# Substitutions in a nanobody modelled against amicyanin

The target is amicyanin from Variovorax: MNRVSFGGASPRARALRGVVLGTLATFVSLAAHAASVATVDINKFMFMPMEITVAPGTTVRWINHDETPHTVISRDKTKLFVSKAMDTDDKFEFVFAKEGDYTYVCSVHPFMTGVVHVRKQ

The starting nanobody, numbered sequentially along its chain: QVQLVESGGGPVEAGGSLRLSCAASGRTSDILVMAWFRQAPGKEREFLSVLVPIINEASIADSVKGRFTMSRDPAKITVYLQMNGLKPEDTAVYYCAANRGSIARGVDAPEQYDDWGQGTQVTVSS

Structure prediction before any mutation:
């Protein structure tokens, strides 16, 4: 359940309140781990999460769980990525190399929208 | 399996305009994107624009923004590149390209495209 987004979320569900012993905040490993994968699930005619923030070099993977086909098509001015129709359980991946905000849609259901924010973290 | 034929190139004076056409034939129902590139002598191919037919949206490279426009004929698989305010540095061979698979490595990467036309020469004199 610990996903993604080192830059914002610090869920503490069962993270043991009072775990203060590891407060040495200098454990930031600067190893460039460009191989990370973030998943966006397509379910019930929604991109879940609709909005995600990732570091440069992150692979974003979309997986369609609906019986209805969907697409992932960039709508930012560069049109960087375009998927074919994704049937149930199909996957589409894109590596986001440059900082920016990348809006996208399903071409079959235009109200299905999402955003990938690419930010150094 | 898809054939692309560019037309409309030729000589033009600086400041002039040209409209390039690219007609697609063959298994055109499989086309997901169409794009324009150009290649000046001694240079790498340069991405100019892409059109995504299913959403009827185009993107134009920053290097030609405000001067070049990409559009399509809704009745057939033909795309256009309208080029205004032409400069001598626009002299190049202009290529139409199409891709039938998902674009997962960027629309501006020439290696991403399955099908290419033979190109049409544009020569801008000062």
């Amino acid at each position: 359940m610990n996903r993604v987004s080192f830059g914002g979320a610090s869920p503490r569900a069962r993270a043991l309140r009072g775990v203060v012993l590891g407060t040495l905040a200098t454990f930031v490993s600067l190893a460039a781990h460009a191989a990370s994968v973030a998943t966006v699930d397509i379910n019930k005619f929604m991109f879940m999460p609709m909005e995600i923030t990732v570091a440069p070099g992150t692979t974003v993977r979309w997986i369609n769980h609906d019986e209805t086909p969907h697409t992932v098509i960039s709508r930012d001015k560069t049109k960087l990525f375009v998927s074919k129709a994704m049937d149930t359980d199909d996957k589409f991946e894109f590596v986001f190399a440059k900082e920016g905000d990348y809006t996208y849609v399903c071409s079959v259901h235009p109200f299905m929208t999402g955003v990938v924010h690419v930010r150094k973290q | 399996q898809v054939q692309l034929v560019e037309s409309g190139g030729g000589p033009v004076e600086a400041g002039g305009s040209l409209r390039l056409s690219c007609a697609a034939s063959g298994r055109t129902s499989d086309i997901l994107v169409m794009a324009w590139f150009r290649q000046a002598p001694g240079k790498e191919r340069e991405f100019l624009s892409v059109l995504v037919p299913i959403i009827n949206e185009a993107s134009i490279a920053d290097s030609v923004k405000g001067r070049f426009t990409m559009s399509r004929d809704p009745a057939k698989i033909t795309v256009y590149l309208q080029m205004n305010g032409l400069k001598p540095e626009d002299t190049a061979v202009y290529y139409c390209a199409a891709n039938r698979g998902s674009i997962a490595r960027g629309v501006d990467a020439p290696e991403q495209y399955d099908d290419w036309g033979q190109g049409t020469q544009v020569t801008v004199s000062s």

All structures and binding outcomes here come from computation, and none from experiment.

## 1. Position 107

With asparagine in place of Val107, in the binder's CDR3, computed binding went down. The valine had rested against the target's Lys79 and Leu80 while its backbone hydrogen-bonded to that of Leu80. The variant could not be placed reliably on the target. Asparagine can make the same backbone bond, so the likely cost was the loss of a nonpolar side chain beside the leucine and the lysine's hydrocarbon stem. The starting design remained the baseline.

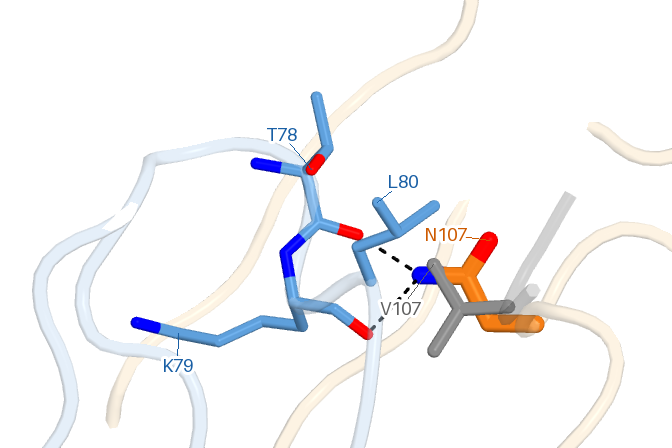
Asparagine in place of Val107 near target Thr78, Lys79 and Leu80, with the old side chain gray, the new one orange and target residues blue. The close-ups each come from a single predicted structure, whose polar contacts are dashed; some don't hold up in repeat predictions, and the text doesn't count them.

## 2. Positions 100 and 102

Serine in place of Arg100 and asparagine in place of Ser102, both in CDR3, were together predicted to be advantageous. Position 100 only grazed the target's Lys84, before and after. Asn102 did what the serine had done, packing against target Ser83 and Phe92 and hydrogen-bonding to the Lys84 backbone. Elsewhere, binder Leu32 gained target Val82, while Val50 eased off target Lys79 and Ile55 left target Ser107. Removing a positive charge near a lysine may have helped, though this step alone could not separate the substitutions. Both entered the baseline.

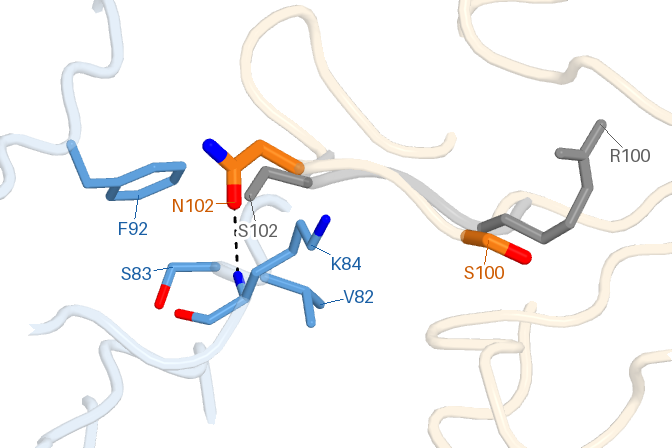
Serine in place of Arg100 and asparagine in place of Ser102, with target Val82, Ser83, Lys84 and Phe92.

## 3. Position 32

Threonine in place of Leu32, in CDR1, was predicted to be tolerated, with essentially no change. Leucine had touched both Val82 and Lys84 of the target. The shorter, more polar threonine kept only Lys84, while binder Ile55 regained target Ser107. The reach to Val82 from here therefore seemed dispensable. The baseline kept leucine.

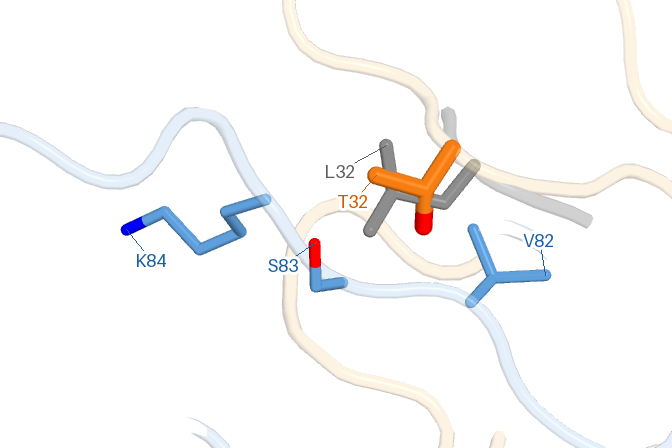
Threonine in place of Leu32, beside target Val82, Ser83 and Lys84.

## 4. Positions 32 and 103

Phenylalanine in place of Leu32, with tyrosine in place of Ile103 in CDR3, sent computed binding sharply down. Both original side chains had packed on the target's Val82, and Ile103 also formed a backbone-to-backbone hydrogen bond with it. No dependable complex emerged for the variant. Two aromatic rings may have crowded that small valine, but either could have been responsible. Neither was kept.

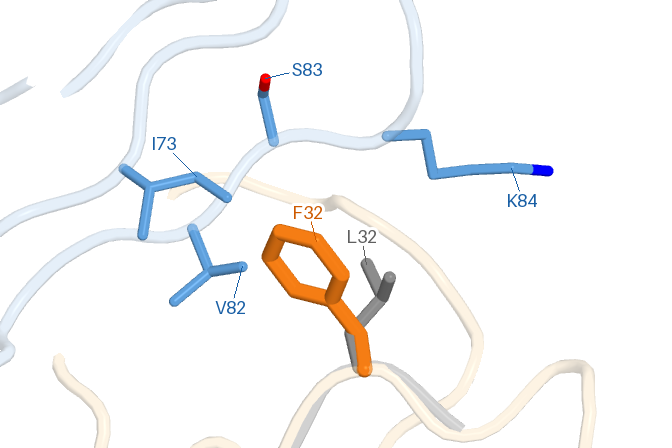
Phenylalanine in place of Leu32, overlaid on the earlier design's pose, with target Ile73, Val82, Ser83 and Lys84.

## 5. Position 103

Leucine in place of Ile103 was expected to give a much weaker binder. Leucine preserved both the backbone bond and the packing with target Val82. The losses lay in CDR2, where Val52 came off Val82 and Ile55 came off target Ile73. Since these side chains are isomers, shape was the probable cause: isoleucine branches next to the backbone, favors an extended conformation, and may have seated the neighboring loops better. Isoleucine stayed.

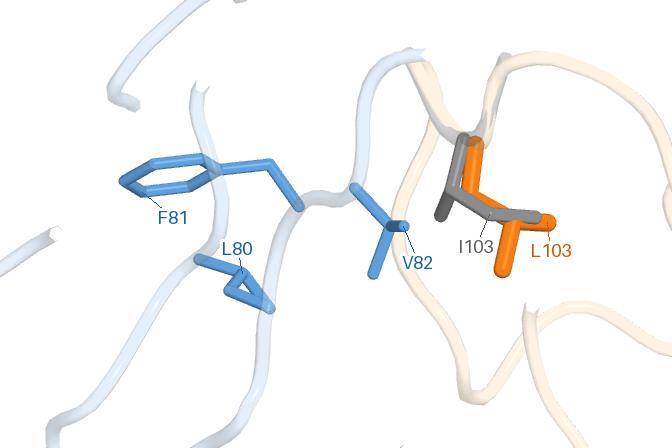
Leucine in place of Ile103, against target Leu80, Phe81 and Val82.

## 6. Position 50

Tryptophan in place of Val50, in CDR2, was predicted to be severely damaging. Valine had only skimmed target Lys79, whereas the indole packed against it. New backbone hydrogen bonds also appeared, from binder Ser100, Gly106 and Val107 to target Lys84, Leu80 and Thr78, respectively. However, binder Val33 and Val52 both lost target Val82, and Ile54 lost target Ser107. The large ring apparently shifted the binder, giving up nonpolar packing that the new bonds could not repay. The baseline was unchanged.

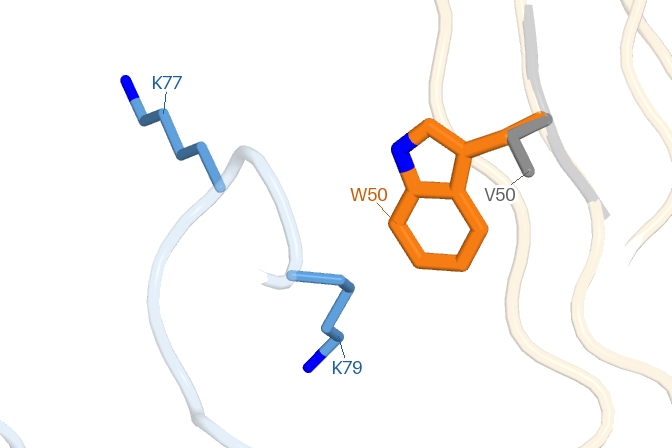
Tryptophan in place of Val50 near target Lys77 and Lys79, with the old binder overlaid on the new pose.

## 7. Positions 102 and 105

Computed binding fell steeply with phenylalanine in place of Asn102 and glycine in place of Arg105. Asn102 had lain against target Ser83 and Phe92 and bonded to the Lys84 backbone, while Arg105, also in CDR3, merely brushed target Phe94. The variant had no trustworthy position on the target. Phenylalanine lacks a hydrogen-bonding side chain and glycine could have loosened the loop, but their effects could not be separated. Both were dropped.

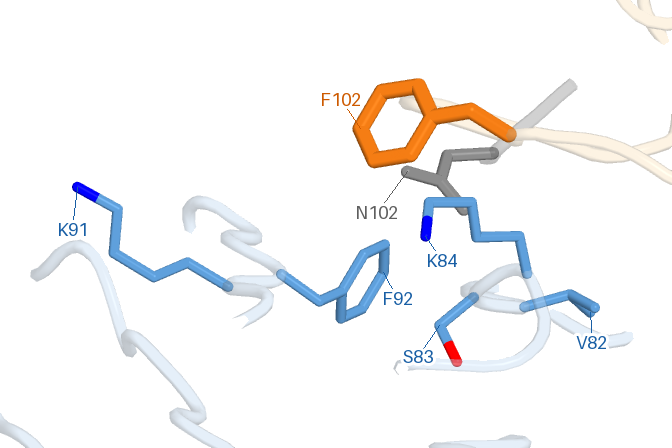
Phenylalanine in place of Asn102, with target Val82, Ser83, Lys84, Lys91 and Phe92.

## 8. Positions 32 and 102

Glutamate in place of Leu32 and histidine in place of Asn102 were expected to hurt badly. Glu32 touched target Lys84 without forming a salt bridge and no longer packed on Val82. His102 retained the asparagine's contacts and added packing on Lys84, while binder Ile55 lost target Ile73. Threonine had already given up Val82 harmlessly, so an unpaired charge at 32 or the bulkier ring at 102 seemed likelier explanations. The baseline stood.

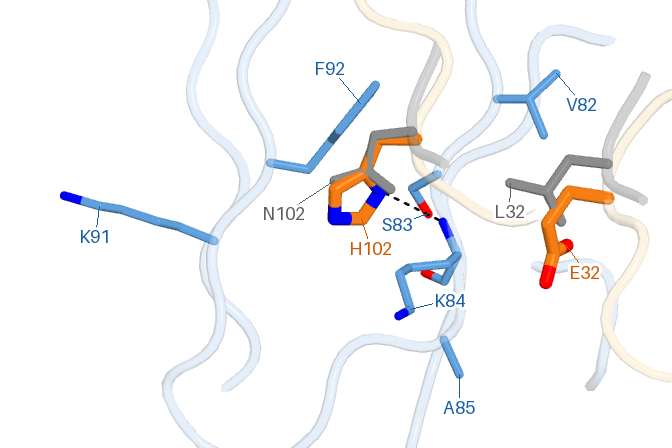
Glutamate in place of Leu32 and histidine in place of Asn102, among target Val82, Ser83, Lys84, Ala85, Lys91 and Phe92.

## 9. Position 102

Serine in place of Asn102, restoring the starting residue, left computed binding about level. Either small polar side chain packed on target Ser83 and Phe92, and the hydrogen bond to the Lys84 backbone persisted. Because this variant still carried Ser100, replacing Arg100 probably accounted for the gain in step 2. Asparagine remained in the baseline.

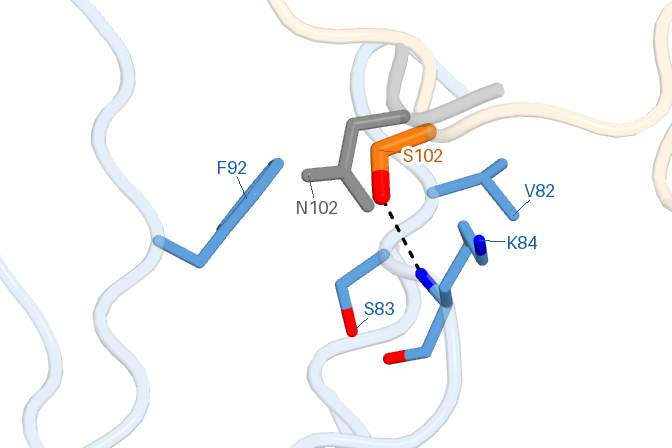
Serine in place of Asn102, beside target Val82, Ser83, Lys84 and Phe92.

## 10. Position 55

Tyrosine in place of Ile55, in CDR2, drove computed binding far down. Isoleucine had nestled against the target's Ile73, Arg75 and Lys79. Tyrosine kept Ile73 but exchanged the two basic residues for target Val105 and Ser107, and binder Val52 lost target Val82. The ring probably could not fit where the compact side chain had, and disturbed the loop by settling elsewhere. It was not adopted.

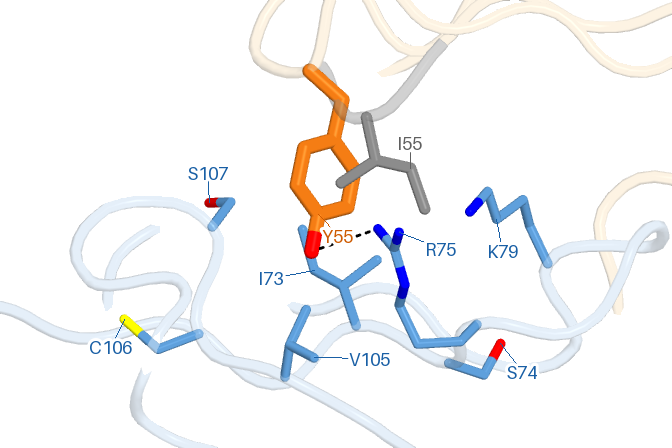
Tyrosine in place of Ile55, with target Ile73, Ser74, Arg75, Lys79, Val105, Cys106 and Ser107.

## 11. Position 104

Aspartate in place of Ala104, in CDR3, was expected to help. Alanine had made only glancing contact with the target strand from Phe92 to Val95, whereas aspartate packed against Phe92. A slightly longer side chain may have closed a gap. Negative charge might also suit this lysine-rich face, although no salt bridge appeared. Asp104 joined the baseline.

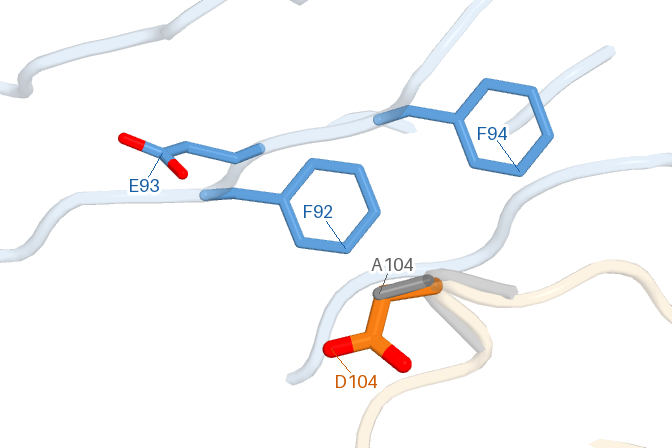
Aspartate in place of Ala104, alongside target Phe92, Glu93 and Phe94.

## 12. Positions 102 and 103

Threonine in place of Asn102, combined with phenylalanine in place of Ile103, was predicted to be highly damaging. The original pair had hydrogen-bonded to the target backbone at Lys84 and Val82 and packed on Phe92 and Val82. The variant's placement was too uncertain to read contacts from. Given the result with leucine, the ring at 103 was a natural suspect, but threonine was never tested alone. Neither was carried forward.

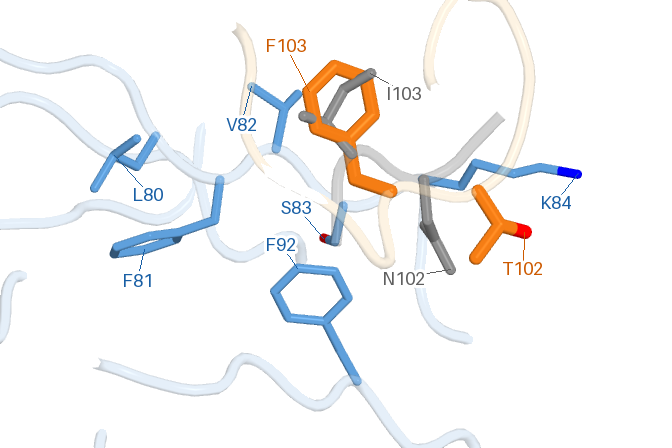
Threonine in place of Asn102 and phenylalanine in place of Ile103, overlaid on the earlier design's pose, with target Leu80 through Lys84 and Phe92.

## 13. Position 33

With isoleucine in place of Val33, in CDR1, the nanobody was expected to be a far weaker binder. Both residues packed on target Val82, and binder Ile103 even gained target Phe81. These contacts did not explain the drop, though the added carbon may have strained a tight fit. Valine was retained.

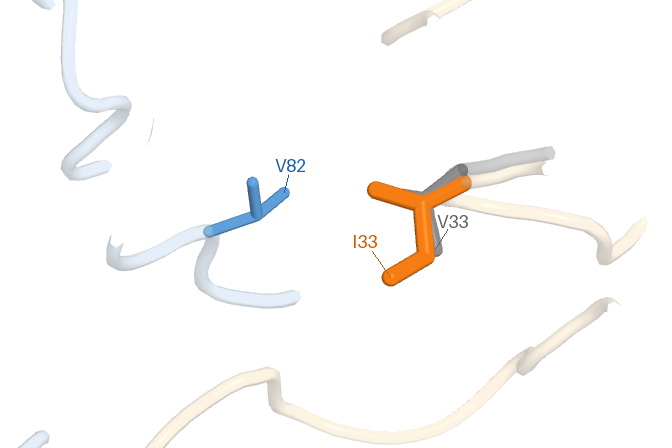
Isoleucine in place of Val33, against target Val82.

## 14. Position 104

Tryptophan in place of Asp104 lowered computed binding. Where aspartate had packed on target Phe92, the indole only grazed Phe92, Glu93 and Phe94. Nearby aromatics did not guarantee stacking, and the ring presumably fitted this spot less well than the short acid. The baseline kept aspartate.

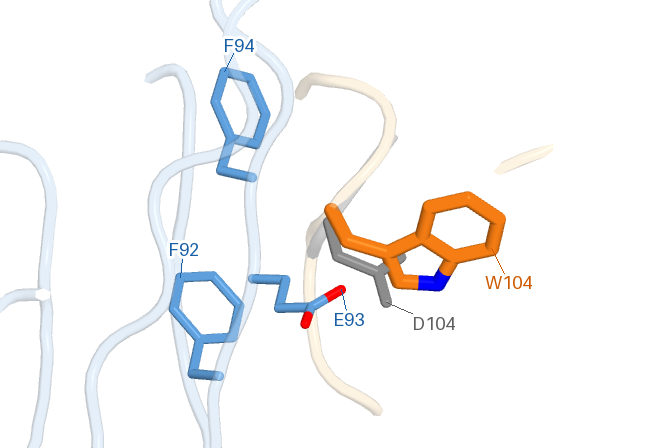
Tryptophan in place of Asp104, near target Phe92, Glu93 and Phe94.

## 15. Positions 104 and 108

Asparagine in place of Asp104 and glutamate in place of Asp108, both in CDR3, were expected to hurt considerably. Asn104 still packed on target Phe92, but Glu108 lost the aspartate's faint touch on Leu80. Next door, binder Val107 lost both its packing and its backbone bond with Leu80. Binder Ser59 also stopped packing on target Lys79, which Val50 picked up. The release of Leu80 plausibly mattered, though either the neutralized 104 or the lengthened 108 could have caused it. Both aspartates stayed.

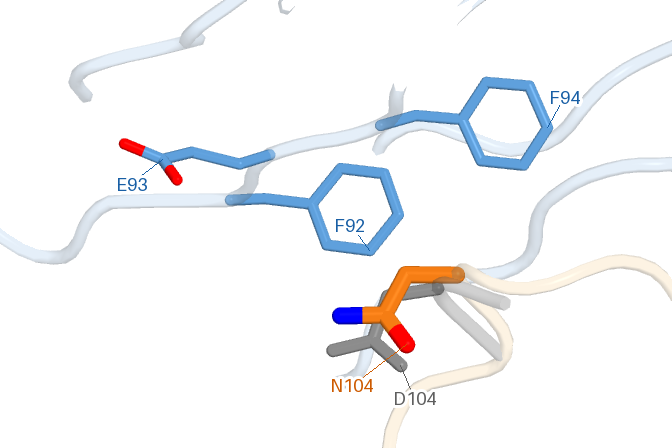
Asparagine in place of Asp104, with target Phe92, Glu93 and Phe94.

## 16. Position 52

With isoleucine in place of Val52, in CDR2, computed binding went up. Isoleucine kept the valine's packing on target Lys79 and Val82 and also reached Ile73. The added carbon apparently filled spare room beside a nonpolar residue while preserving the branch next to the backbone. This variant became the baseline.

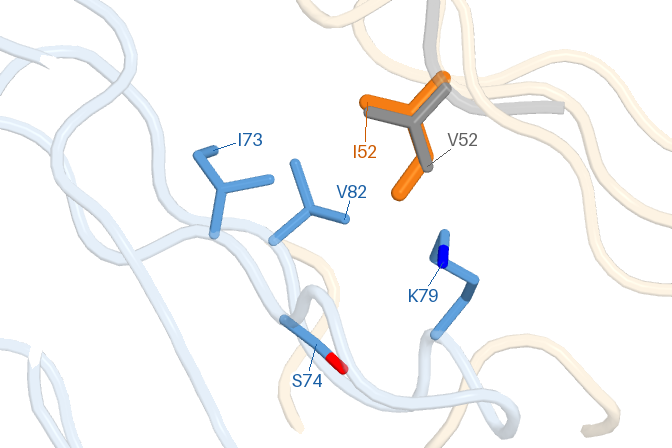
Isoleucine in place of Val52, among target Ile73, Ser74, Lys79 and Val82.

## The resulting design

The best design carried Ile52, Ser100, Asn102 and Asp104. It was predicted to bind far better than the starting nanobody, with a confidently modelled interface.

Its sequence: QVQLVESGGGPVEAGGSLRLSCAASGRTSDILVMAWFRQAPGKEREFLSVLIPIINEASIADSVKGRFTMSRDPAKITVYLQMNGLKPEDTAVYYCAANSGNIDRGVDAPEQYDDWGQGTQVTVSS

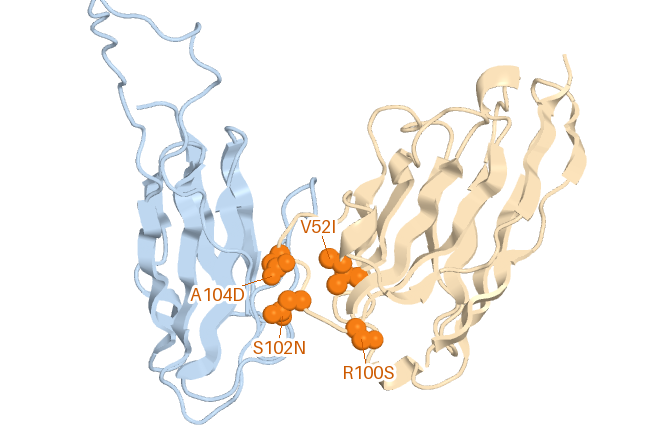
The whole final complex, with the target pale blue, the binder pale orange and side chains that differ from the start as orange spheres.

## What the predictions favor against this target

The modelled interface centered on the target's stretch from Lys79 to Lys84. The predictions favor precisely sized aliphatic side chains around target Val82: valine at binder position 33 and isoleucine at 52 and 103. They also favor Ile55 against target Ile73 and Val107 against Lys79 and Leu80. Backbone hydrogen bonds from binder 103 to Val82 and from 107 to Leu80 appear worth preserving.

Toward target Lys84 and Phe92, the predictions favor short polar residues: serine over arginine at binder 100, serine or asparagine at 102, and aspartate at 104. Position 32 accepted leucine or threonine. In CDR2, Glu57 formed salt bridges with target Arg75 and Lys79, Ser59 bonded to the Lys77 backbone, and Ile54 packed on Ser107, though none of the three was varied.

The main thing to avoid is bulk. Every variant that introduced an aromatic ring lowered computed binding, including the single substitutions at 50, 55 and 104. Polar asparagine at 107 was also disfavored, and even conservative changes at 33 and 103 were predicted to be very costly. Modest growth paid off in the predictions at 52 and 104, where it reached a target side chain while leaving the packing around Val82 intact.